# Side-chain swaps in a nanobody against GrdX

The starting design is a 124-residue nanobody (VHH) modelled against the bacterial protein GrdX, with all three of its CDR loops touching the target. All structures and binding outcomes here are computed predictions, not measurements.

Target sequence: MEFTIVTNNSEVSKKYGDTYNVHYEQCSYEGILTVARDYVHKGYGLLTHPLSGSVKPNETPFKTIIVVKNNVDHSMDSLKIIESSIETASKFKYSKKTTDEEILDDFRCIDLSLVENVINRLA

Starting nanobody: QVQLQESGGGLVQAGGSLKLSCTASGLKRRLLTQGWFRQIARKKREFVASINVVDGYTNYLDSVKGRFIISRDDAKNTLYLQMNSLKPEDTAVYYCAATRRFVLSEDDESYEYWGQGTQVTVSS

A model of the two together, with the target as the first chain:
């Protein structure tokens, strides 16, 4: 299965960029959701839920989403899921997010750890 | 061909617990969503719970949230439904279902593969 890792987390790009297809984009949480939506519009399916990981969109700026290009039939379900996720995230768009770099590093590590678990299941 | 086999149904008193299991065999391609449905006699099958096989994201029928827990054992390729605080309204035939697509739809038409079902009866 050939998949693409869509992320705004530089630690994910650093760890997996030489091994897998990684689309890294320096953007907001909401921004990376729209990048993932662009993939879905191109016929990619979601492998992971855009809001997965138990962390509310208003608490972390980092998100990684995994997509796959293998079946056009995925795109309708994935479109519904990504659009619902963007709507949910927009409800917290103006919530205060930390600028503390140590806390930001913790959020990057949490996101990376979630991605590692997903990659291990895919292997 | 993919085959799903449920087990763990039975008779239980209200307030009790049961754990359903579902094993999958004959897989040539990865399943992305697995779930449980239930059917009360002469009614349409009702969504109960689903899990994304890759990231573990779960979805539940509102009336079972907090009482039922869907889970997987990847090593055994087994899907579970832990049913706690059972009520007479939970009496139904429970079906394991799966699809190769990631879906959150509660419609049974979204699922490609089905088990034979296992009866759960909750007495007052």
């Amino acid at each position: 299965m050939e998949f693409t890792i869509v992320t705004n987390n530089s630690e994910v790009s650093k760890k997996y960029g030489d091994t897998y297809n990684v689309h890294y984009e320096q953007c907001s949480y909401e921004g990376i959701l729209t990048v993932a939506r662009d993939y879905v519009h191109k016929g990619y399916g979601l492998l992971t839920h855009p809001l997965s990981g138990s962390v509310k969109p208003n608490e972390t700026p980092f998100k990684t989403i995994i997509v796959v290009k293998n079946n056009v039939d995925h795109s309708m379900d994935s479109l519904k899921i990504i659009e619902s996720s963007i709507e949910t995230a927009s409800k917290f768009k103006y919530s205060k997010k930390t600028t503390d770099e140590e806390i930001l590093d913790d959020f990057r590590c949490i996101d990376l750890s979630l991605v590692e678990n997903v990659i291990n299941r895919l292997a | 061909q993919v085959q799903l086999q449920e087990s763990g149904g039975g008779l239980v008193q209200a307030g009790g617990s049961l754990k359903l299991s579902c094993t999958a065999s004959g897989l040539k391609r990865r399943l992305l969503t697995q779930g449980w449905f239930r059917q009360i006699a002469r009614k349409k099958r009702e969504f109960v719970a689903s899990i994304n096989v890759v990231d573990g994201y779960t979805n539940y029928l509102d009336s079972v949230k907090g009482r039922f827990i869907i889970s997987r054992d990847d090593a055994k390729n087994t899907l579970y439904l832990q049913m706690n605080s059972l009520k007479p309204e939970d009496t139904a035939v429970y079906y394991c279902a799966a699809t190769r697509r990631f879906v959150l739809s509660e419609d049974d038409e979204s699922y490609e593969y089905w088990g034979q079902g296992t009866q759960v009866t909750v007495s007052s």

Residues are numbered sequentially along each chain, not by an antibody scheme.

CDR2 lies along a target loop. Binder Asn52 hydrogen-bonds to the backbone of target Leu47, and binder Tyr57 rests against target His49 and Ser52. Binder Asp55 sits on target Thr48 and hydrogen-bonds to Ser52 and the His49 backbone. Binder Val54 meets a target helix at Arg121 and Leu122.

In CDR1, Arg30 hydrogen-bonds to the backbone of those two helix residues, while Leu32 touches target Leu47. The binder's framework adds a salt bridge from Asp74 to target Arg121. In CDR3, Phe102 nestles among target Leu46, Thr48, His49 and Ile81. Its neighbour Arg101 forms a salt bridge with target Asp77, and binder Val103 and Leu104 lean on target Asp77 and Ile81 respectively.

Each variant is built on and compared with the working design, meaning the best one so far.

## Phenylalanine 102 to leucine, valine 103 to lysine, leucine 104 to phenylalanine

This variant examines three adjacent CDR3 swaps, and predicted binding is greatly diminished. Leu102 reaches only target Leu46 and Leu47, giving up the ring's contacts with Thr48, His49 and Ile81. Lys103 gains a salt bridge to target Asp77 as binder Arg101 loses its own, and Phe104 touches target His49 as well as Ile81. The smaller side chain at 102 may contribute, but the three effects are entangled. The starting design stays.

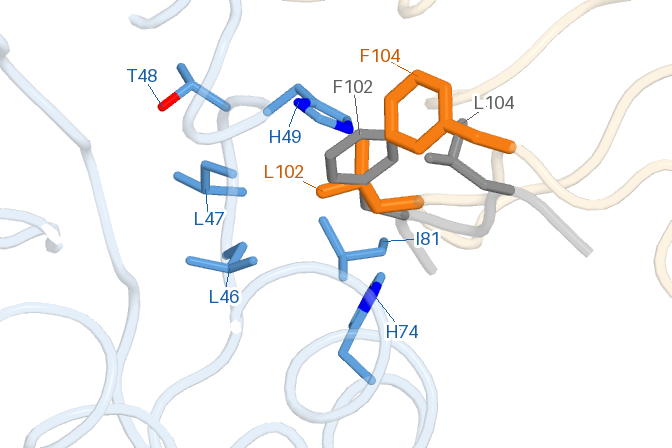
Phenylalanine 102 to leucine and leucine 104 to phenylalanine, with old side chains gray, new ones orange and target residues, including Leu46, His49 and Ile81, blue. In every panel, a dashed line is a polar contact in that particular model; the text goes by what most predictions agree on, which may be fewer bonds.

## Phenylalanine 102 to aspartate

Swap in aspartate at 102 and the nanobody ends up a weaker predicted binder. The ring's packing gives way to a hydrogen bond with target Ser75, and the new carboxylate sits near the like charge of target Asp77. Binder Val103 picks up target Leu46 and binder Ser105 bonds to Asp77, but the binder loses its Arg101 salt bridge and Leu104's contact with target Ile81. Lost nonpolar packing and charge repulsion probably outweigh the gains, and the swap is dropped.

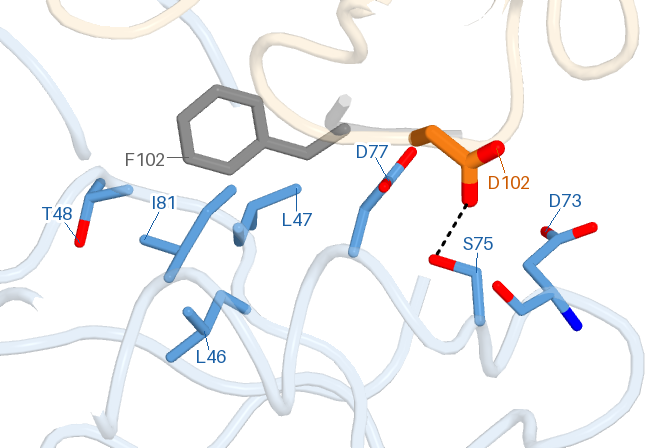
Phenylalanine 102 to aspartate, near target Leu46, Ser75, Asp77 and Ile81.

## Valine 54 to tryptophan, aspartate 55 to leucine, phenylalanine 102 to glutamine

On this prediction, these three swaps would make binding much weaker. The variant has no reliable placement on GrdX, so its new contacts are unknown. Tryptophan adds bulk where valine met target Leu122, leucine cannot make aspartate's side-chain hydrogen bonds, and glutamine replaces a well-packed ring with a polar group. Any of these could matter, and none is kept.

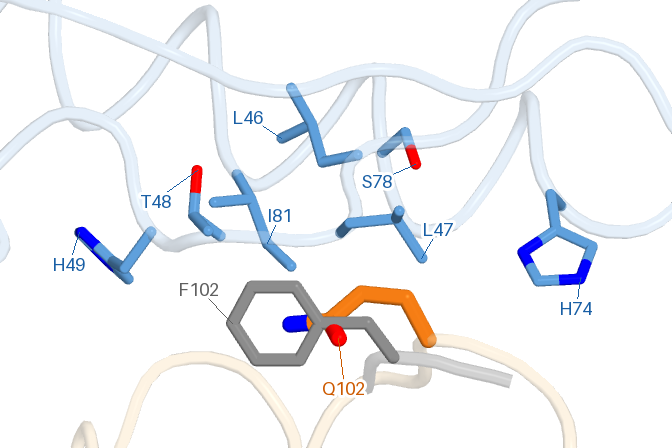
Phenylalanine 102 to glutamine, laid onto the working design's pose beside target Leu46, His49 and Ile81.

## Leucine 104 to phenylalanine

With phenylalanine at 104 as the only swap, predicted affinity decreases. The ring keeps leucine's contact with target Ile81 and adds His49, yet binder Arg101 loses its salt bridge to target Asp77. The larger side chain may shift CDR3, so that a local gain comes at a neighbour's expense. Leu104 stays.

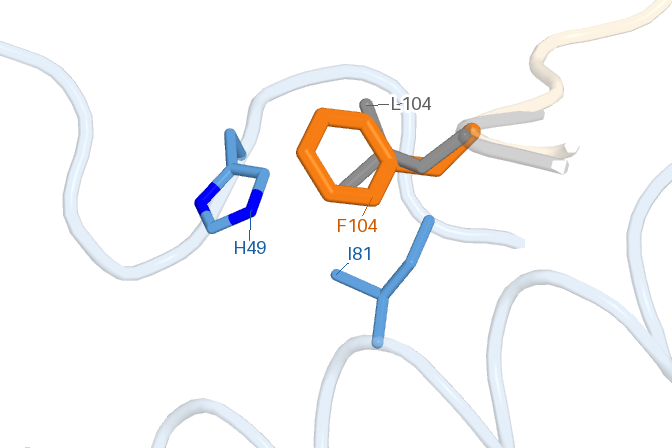
Leucine 104 to phenylalanine, with target His49 and Ile81.

## Arginine 29 to leucine, valine 54 to leucine, aspartate 55 to histidine

Once these three swaps are made, the nanobody is expected to grip GrdX far more loosely than the working design does. No trustworthy pose emerges to explain why. Binder Arg29 had no stable target contact, Val54 met the target helix, and Asp55 bonded to the target loop. Disrupting those loop bonds is a plausible cause, though this variant does not isolate it. The working design is unchanged.

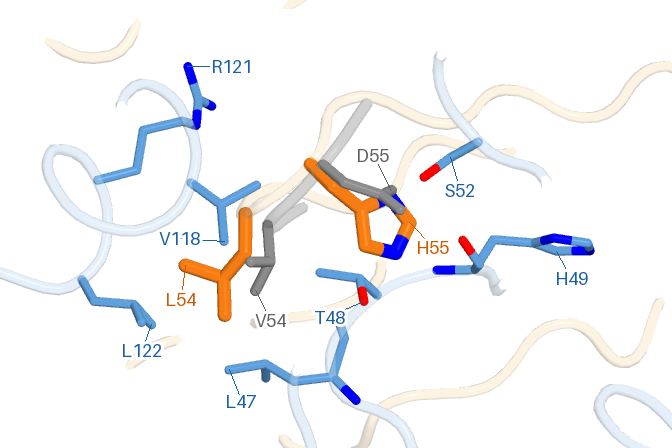
Aspartate 55 to histidine and valine 54 to leucine, near target His49, Ser52, Arg121 and Leu122.

## Phenylalanine 102 to valine

For valine at 102, the computed verdict is weakened binding relative to the working design. Valine touches target Leu46 and Leu47, and its backbone hydrogen-bonds to target His74, but it no longer reaches Thr48, His49 or Ile81. Being hydrophobic is apparently not enough here, and the patch seems to need the breadth of the ring. Phe102 is retained.

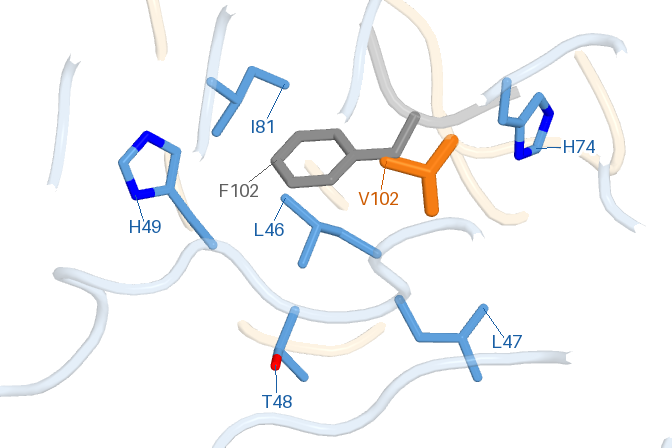
Phenylalanine 102 to valine, among target Leu46, Leu47, His74 and Ile81.

## Valine 54 to leucine

Here valine 54 to leucine is examined alone, and predicted binding is enhanced. Leucine preserves the backbone hydrogen bond to target Arg121 and the contact with Leu122, while adding packing against Leu47 and Arg121. Its extra carbon plausibly fills space between the target's loop and helix. This also suggests that the earlier loss with Leu54 arose from its companion swaps or their combination. This variant becomes the working design.

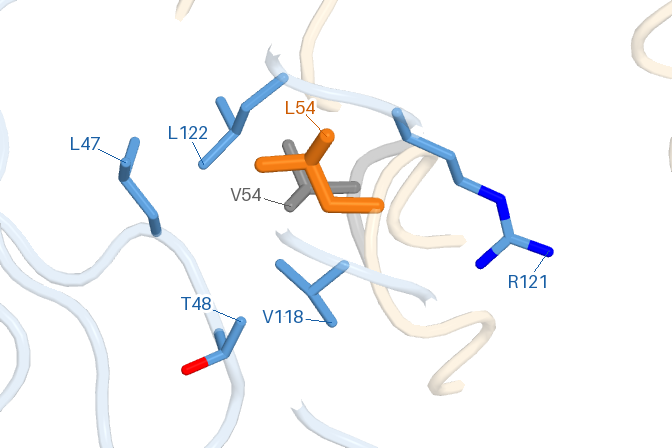
Valine 54 to leucine, with target Leu47, Val118, Arg121 and Leu122.

## Aspartate 55 to glutamate

Put glutamate at 55 and the modelled nanobody ends up a much weaker binder. The charge is the same, and the hydrogen bonds to target Ser52 and the His49 backbone persist, as does the contact with Thr48. Only the packing against Ser52 disappears, so the contacts hardly explain so large a drop. The longer chain may have to strain to reach the same partners. Asp55 stays.

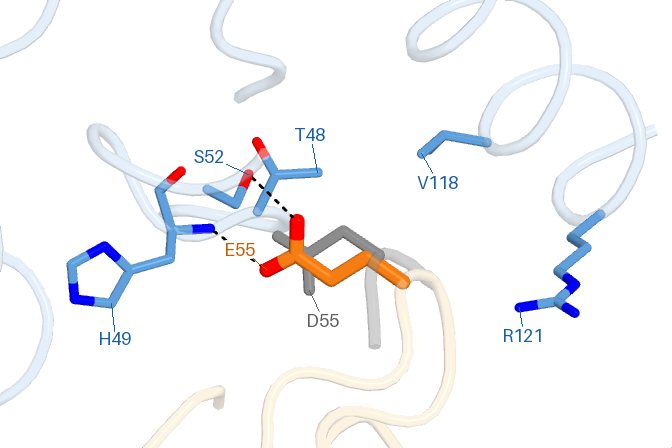
Aspartate 55 to glutamate, beside target Thr48, His49 and Ser52.

## Arginine 30 to serine, arginine 101 to tyrosine, leucine 104 to glycine

As predicted here, this trio of swaps would make binding weaker. Ser30 loses arginine's hydrogen bonds to the backbone of target Arg121 and Leu122. Tyr101 finds no lasting contact where arginine engaged target His74 and Asp77. Gly104 only grazes target Asp77 and Ile81, whereas leucine rested on Ile81. With contacts thinning at all three positions, no single swap can be blamed, and the set is discarded.

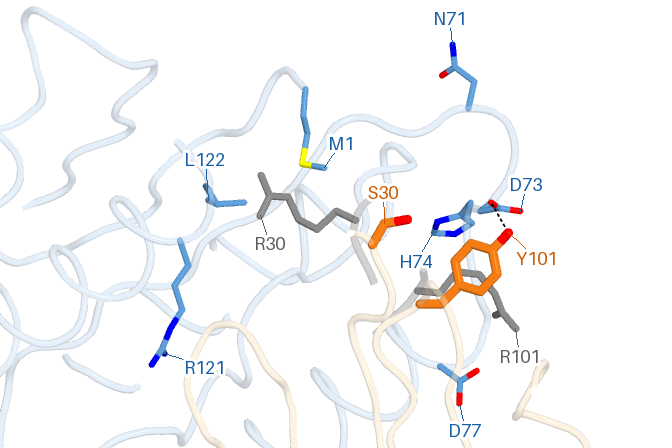
Arginine 101 to tyrosine and arginine 30 to serine, with target His74, Asp77, Arg121 and Leu122.

## Aspartate 55 to serine, arginine 101 to leucine, phenylalanine 102 to serine

This triple variant's computed affinity falls sharply. Its position on the target is too uncertain to describe. The swaps remove the carboxylate bonded to the target loop, the charge paired with target Asp77 and the ring spanning target Leu46 to Ile81, which probably loosens CDR2 and CDR3 together. None carries forward.

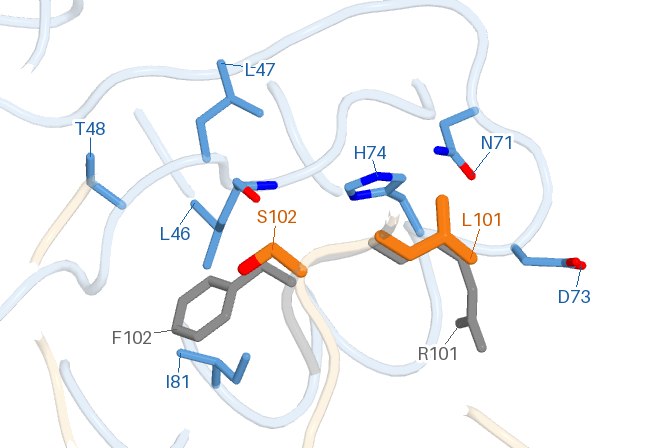
Phenylalanine 102 to serine and arginine 101 to leucine, laid onto the working design's pose near target Leu46, His74 and Ile81.

## Aspartate 55 to glutamate, tyrosine 57 to arginine, arginine 101 to lysine

With these three swaps in place, the nanobody is predicted to hold GrdX much more loosely than the working design does. There is no dependable pose to read. Arginine replaces the ring that lay on target His49 and Ser52, and lysine keeps the charge that faced target Asp77 but alters its shape. Glutamate at 55 is very costly alone and could account for the result, leaving the other two unresolved. All are set aside.

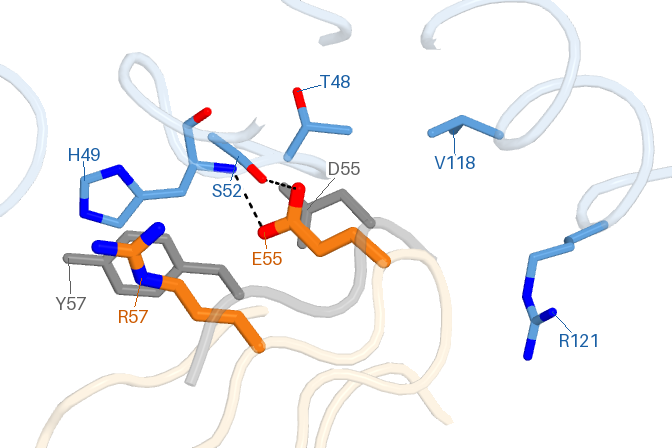
Aspartate 55 to glutamate and tyrosine 57 to arginine, near target Thr48, His49 and Ser52.

## Valine 103 to methionine

For methionine at 103, the prediction is weakened binding relative to the working design. It leans on target Asp77 just as valine does, and binder Asp55 even gains a backbone hydrogen bond to target Ser52. The contacts do not explain the loss, although a longer, flexible nonpolar chain has little to offer a carboxylate. The swap is not kept.

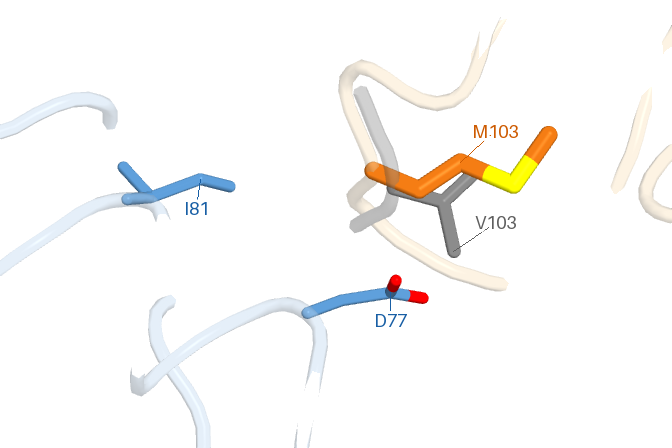
Valine 103 to methionine, with target Asp77 and Ile81.

## Valine 103 to threonine

This variant examines threonine at 103, which enhances modelled binding. Threonine has nearly the shape of valine, with a hydroxyl in place of one methyl. It keeps the packing against target Asp77 and adds a hydrogen bond to it. The gain likely comes from giving that acid a polar partner without extra bulk. Thr103 joins Leu54 in the working design.

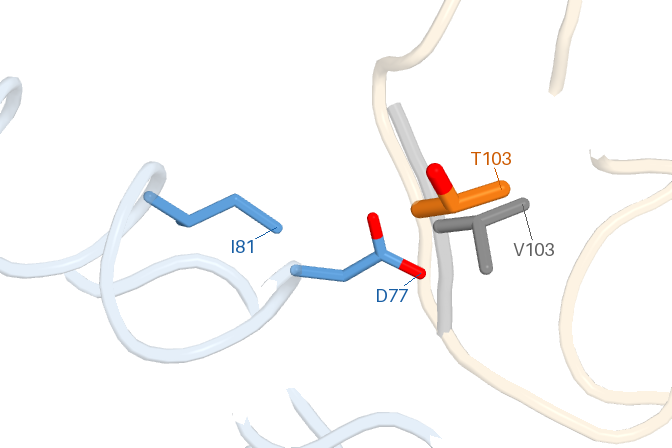
Valine 103 to threonine, with target Asp77 and Ile81.

## Tyrosine 57 to phenylalanine, arginine 100 to aspartate, arginine 101 to tyrosine

Swap in all three and the nanobody ends up a stronger predicted binder. Phe57 still rests on target His49 and Ser52, so that packing does not need the hydroxyl. Arg100 only brushed target Val72, and Asp100 has no persistent contact. Tyr101 keeps the contact with target His74 and trades the salt bridge to Asp77 for packing and a hydrogen bond. Elsewhere, binder Leu32 leaves target Leu47.

Tyr101 made no lasting contact alongside binder Ser30 and Gly104, so its fit seems to depend on its surroundings. The gain belongs to the three swaps as a set, and all enter the working design.

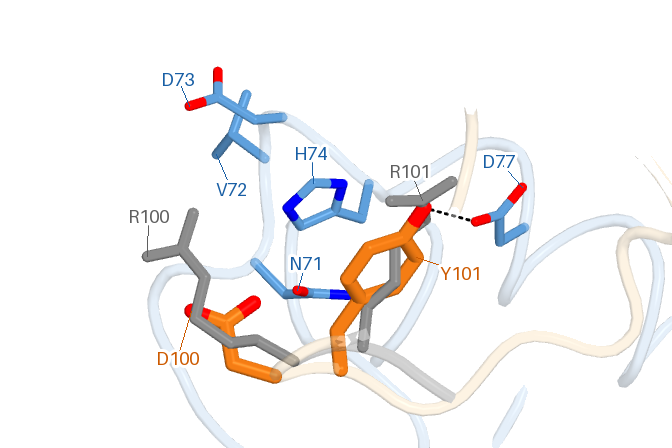
Arginine 101 to tyrosine and arginine 100 to aspartate, near target Val72, His74 and Asp77.

## Aspartate 55 to phenylalanine

On this prediction, phenylalanine at 55 would make binding far weaker. This one swap leaves the nanobody without a credible placement. A phenyl ring cannot reproduce aspartate's hydrogen bonds to target Ser52 and the His49 backbone, and it is probably too bulky for the site. Asp55 remains.

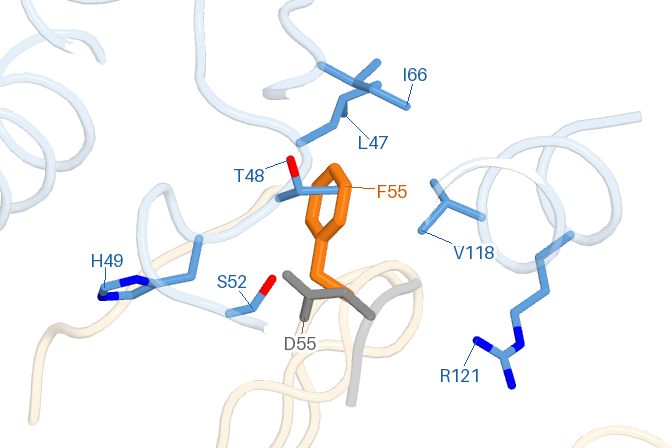
Aspartate 55 to phenylalanine, laid onto the working design's pose beside target Thr48, His49 and Ser52.

## The resulting design

The best design overall carries valine 54 to leucine, tyrosine 57 to phenylalanine, arginine 100 to aspartate, arginine 101 to tyrosine and valine 103 to threonine. It is predicted to bind far better than the starting design, and its interface is modelled with confidence.

Final nanobody: QVQLQESGGGLVQAGGSLKLSCTASGLKRRLLTQGWFRQIARKKREFVASINVLDGFTNYLDSVKGRFIISRDDAKNTLYLQMNSLKPEDTAVYYCAATDYFTLSEDDESYEYWGQGTQVTVSS

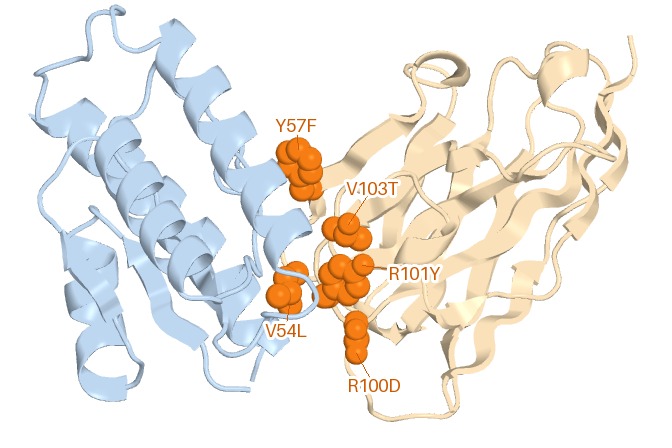
The whole final complex, with GrdX pale blue, the nanobody pale orange and the side chains that differ from the start as orange spheres.

## What GrdX wants from a binder

The predictions favor a short hydrogen-bonding aspartate at binder position 55, against target His49 and Ser52, and a broad phenylalanine ring at 102, between that same loop and target Ile81. Every variant that replaces either fares worse.

Around these anchors, they favor leucine at 54 to span target Leu47 and the Arg121 helix, a compact hydroxyl-bearing threonine at 103 facing target Asp77, and leucine at 104 on target Ile81. Binder Phe57 and Tyr101 supply aromatic packing, though their advantage is established only together and with Asp100. Binder Arg30, Asn52 and Asp74 keep their polar contacts in the final design, but none is tested alone.

The predictions argue against lengthening or enlarging binder residue 55, even to glutamate, and against a small or acidic residue at 102. They also disfavor methionine at 103 and phenylalanine at 104, where more side chain does not bring stronger computed binding.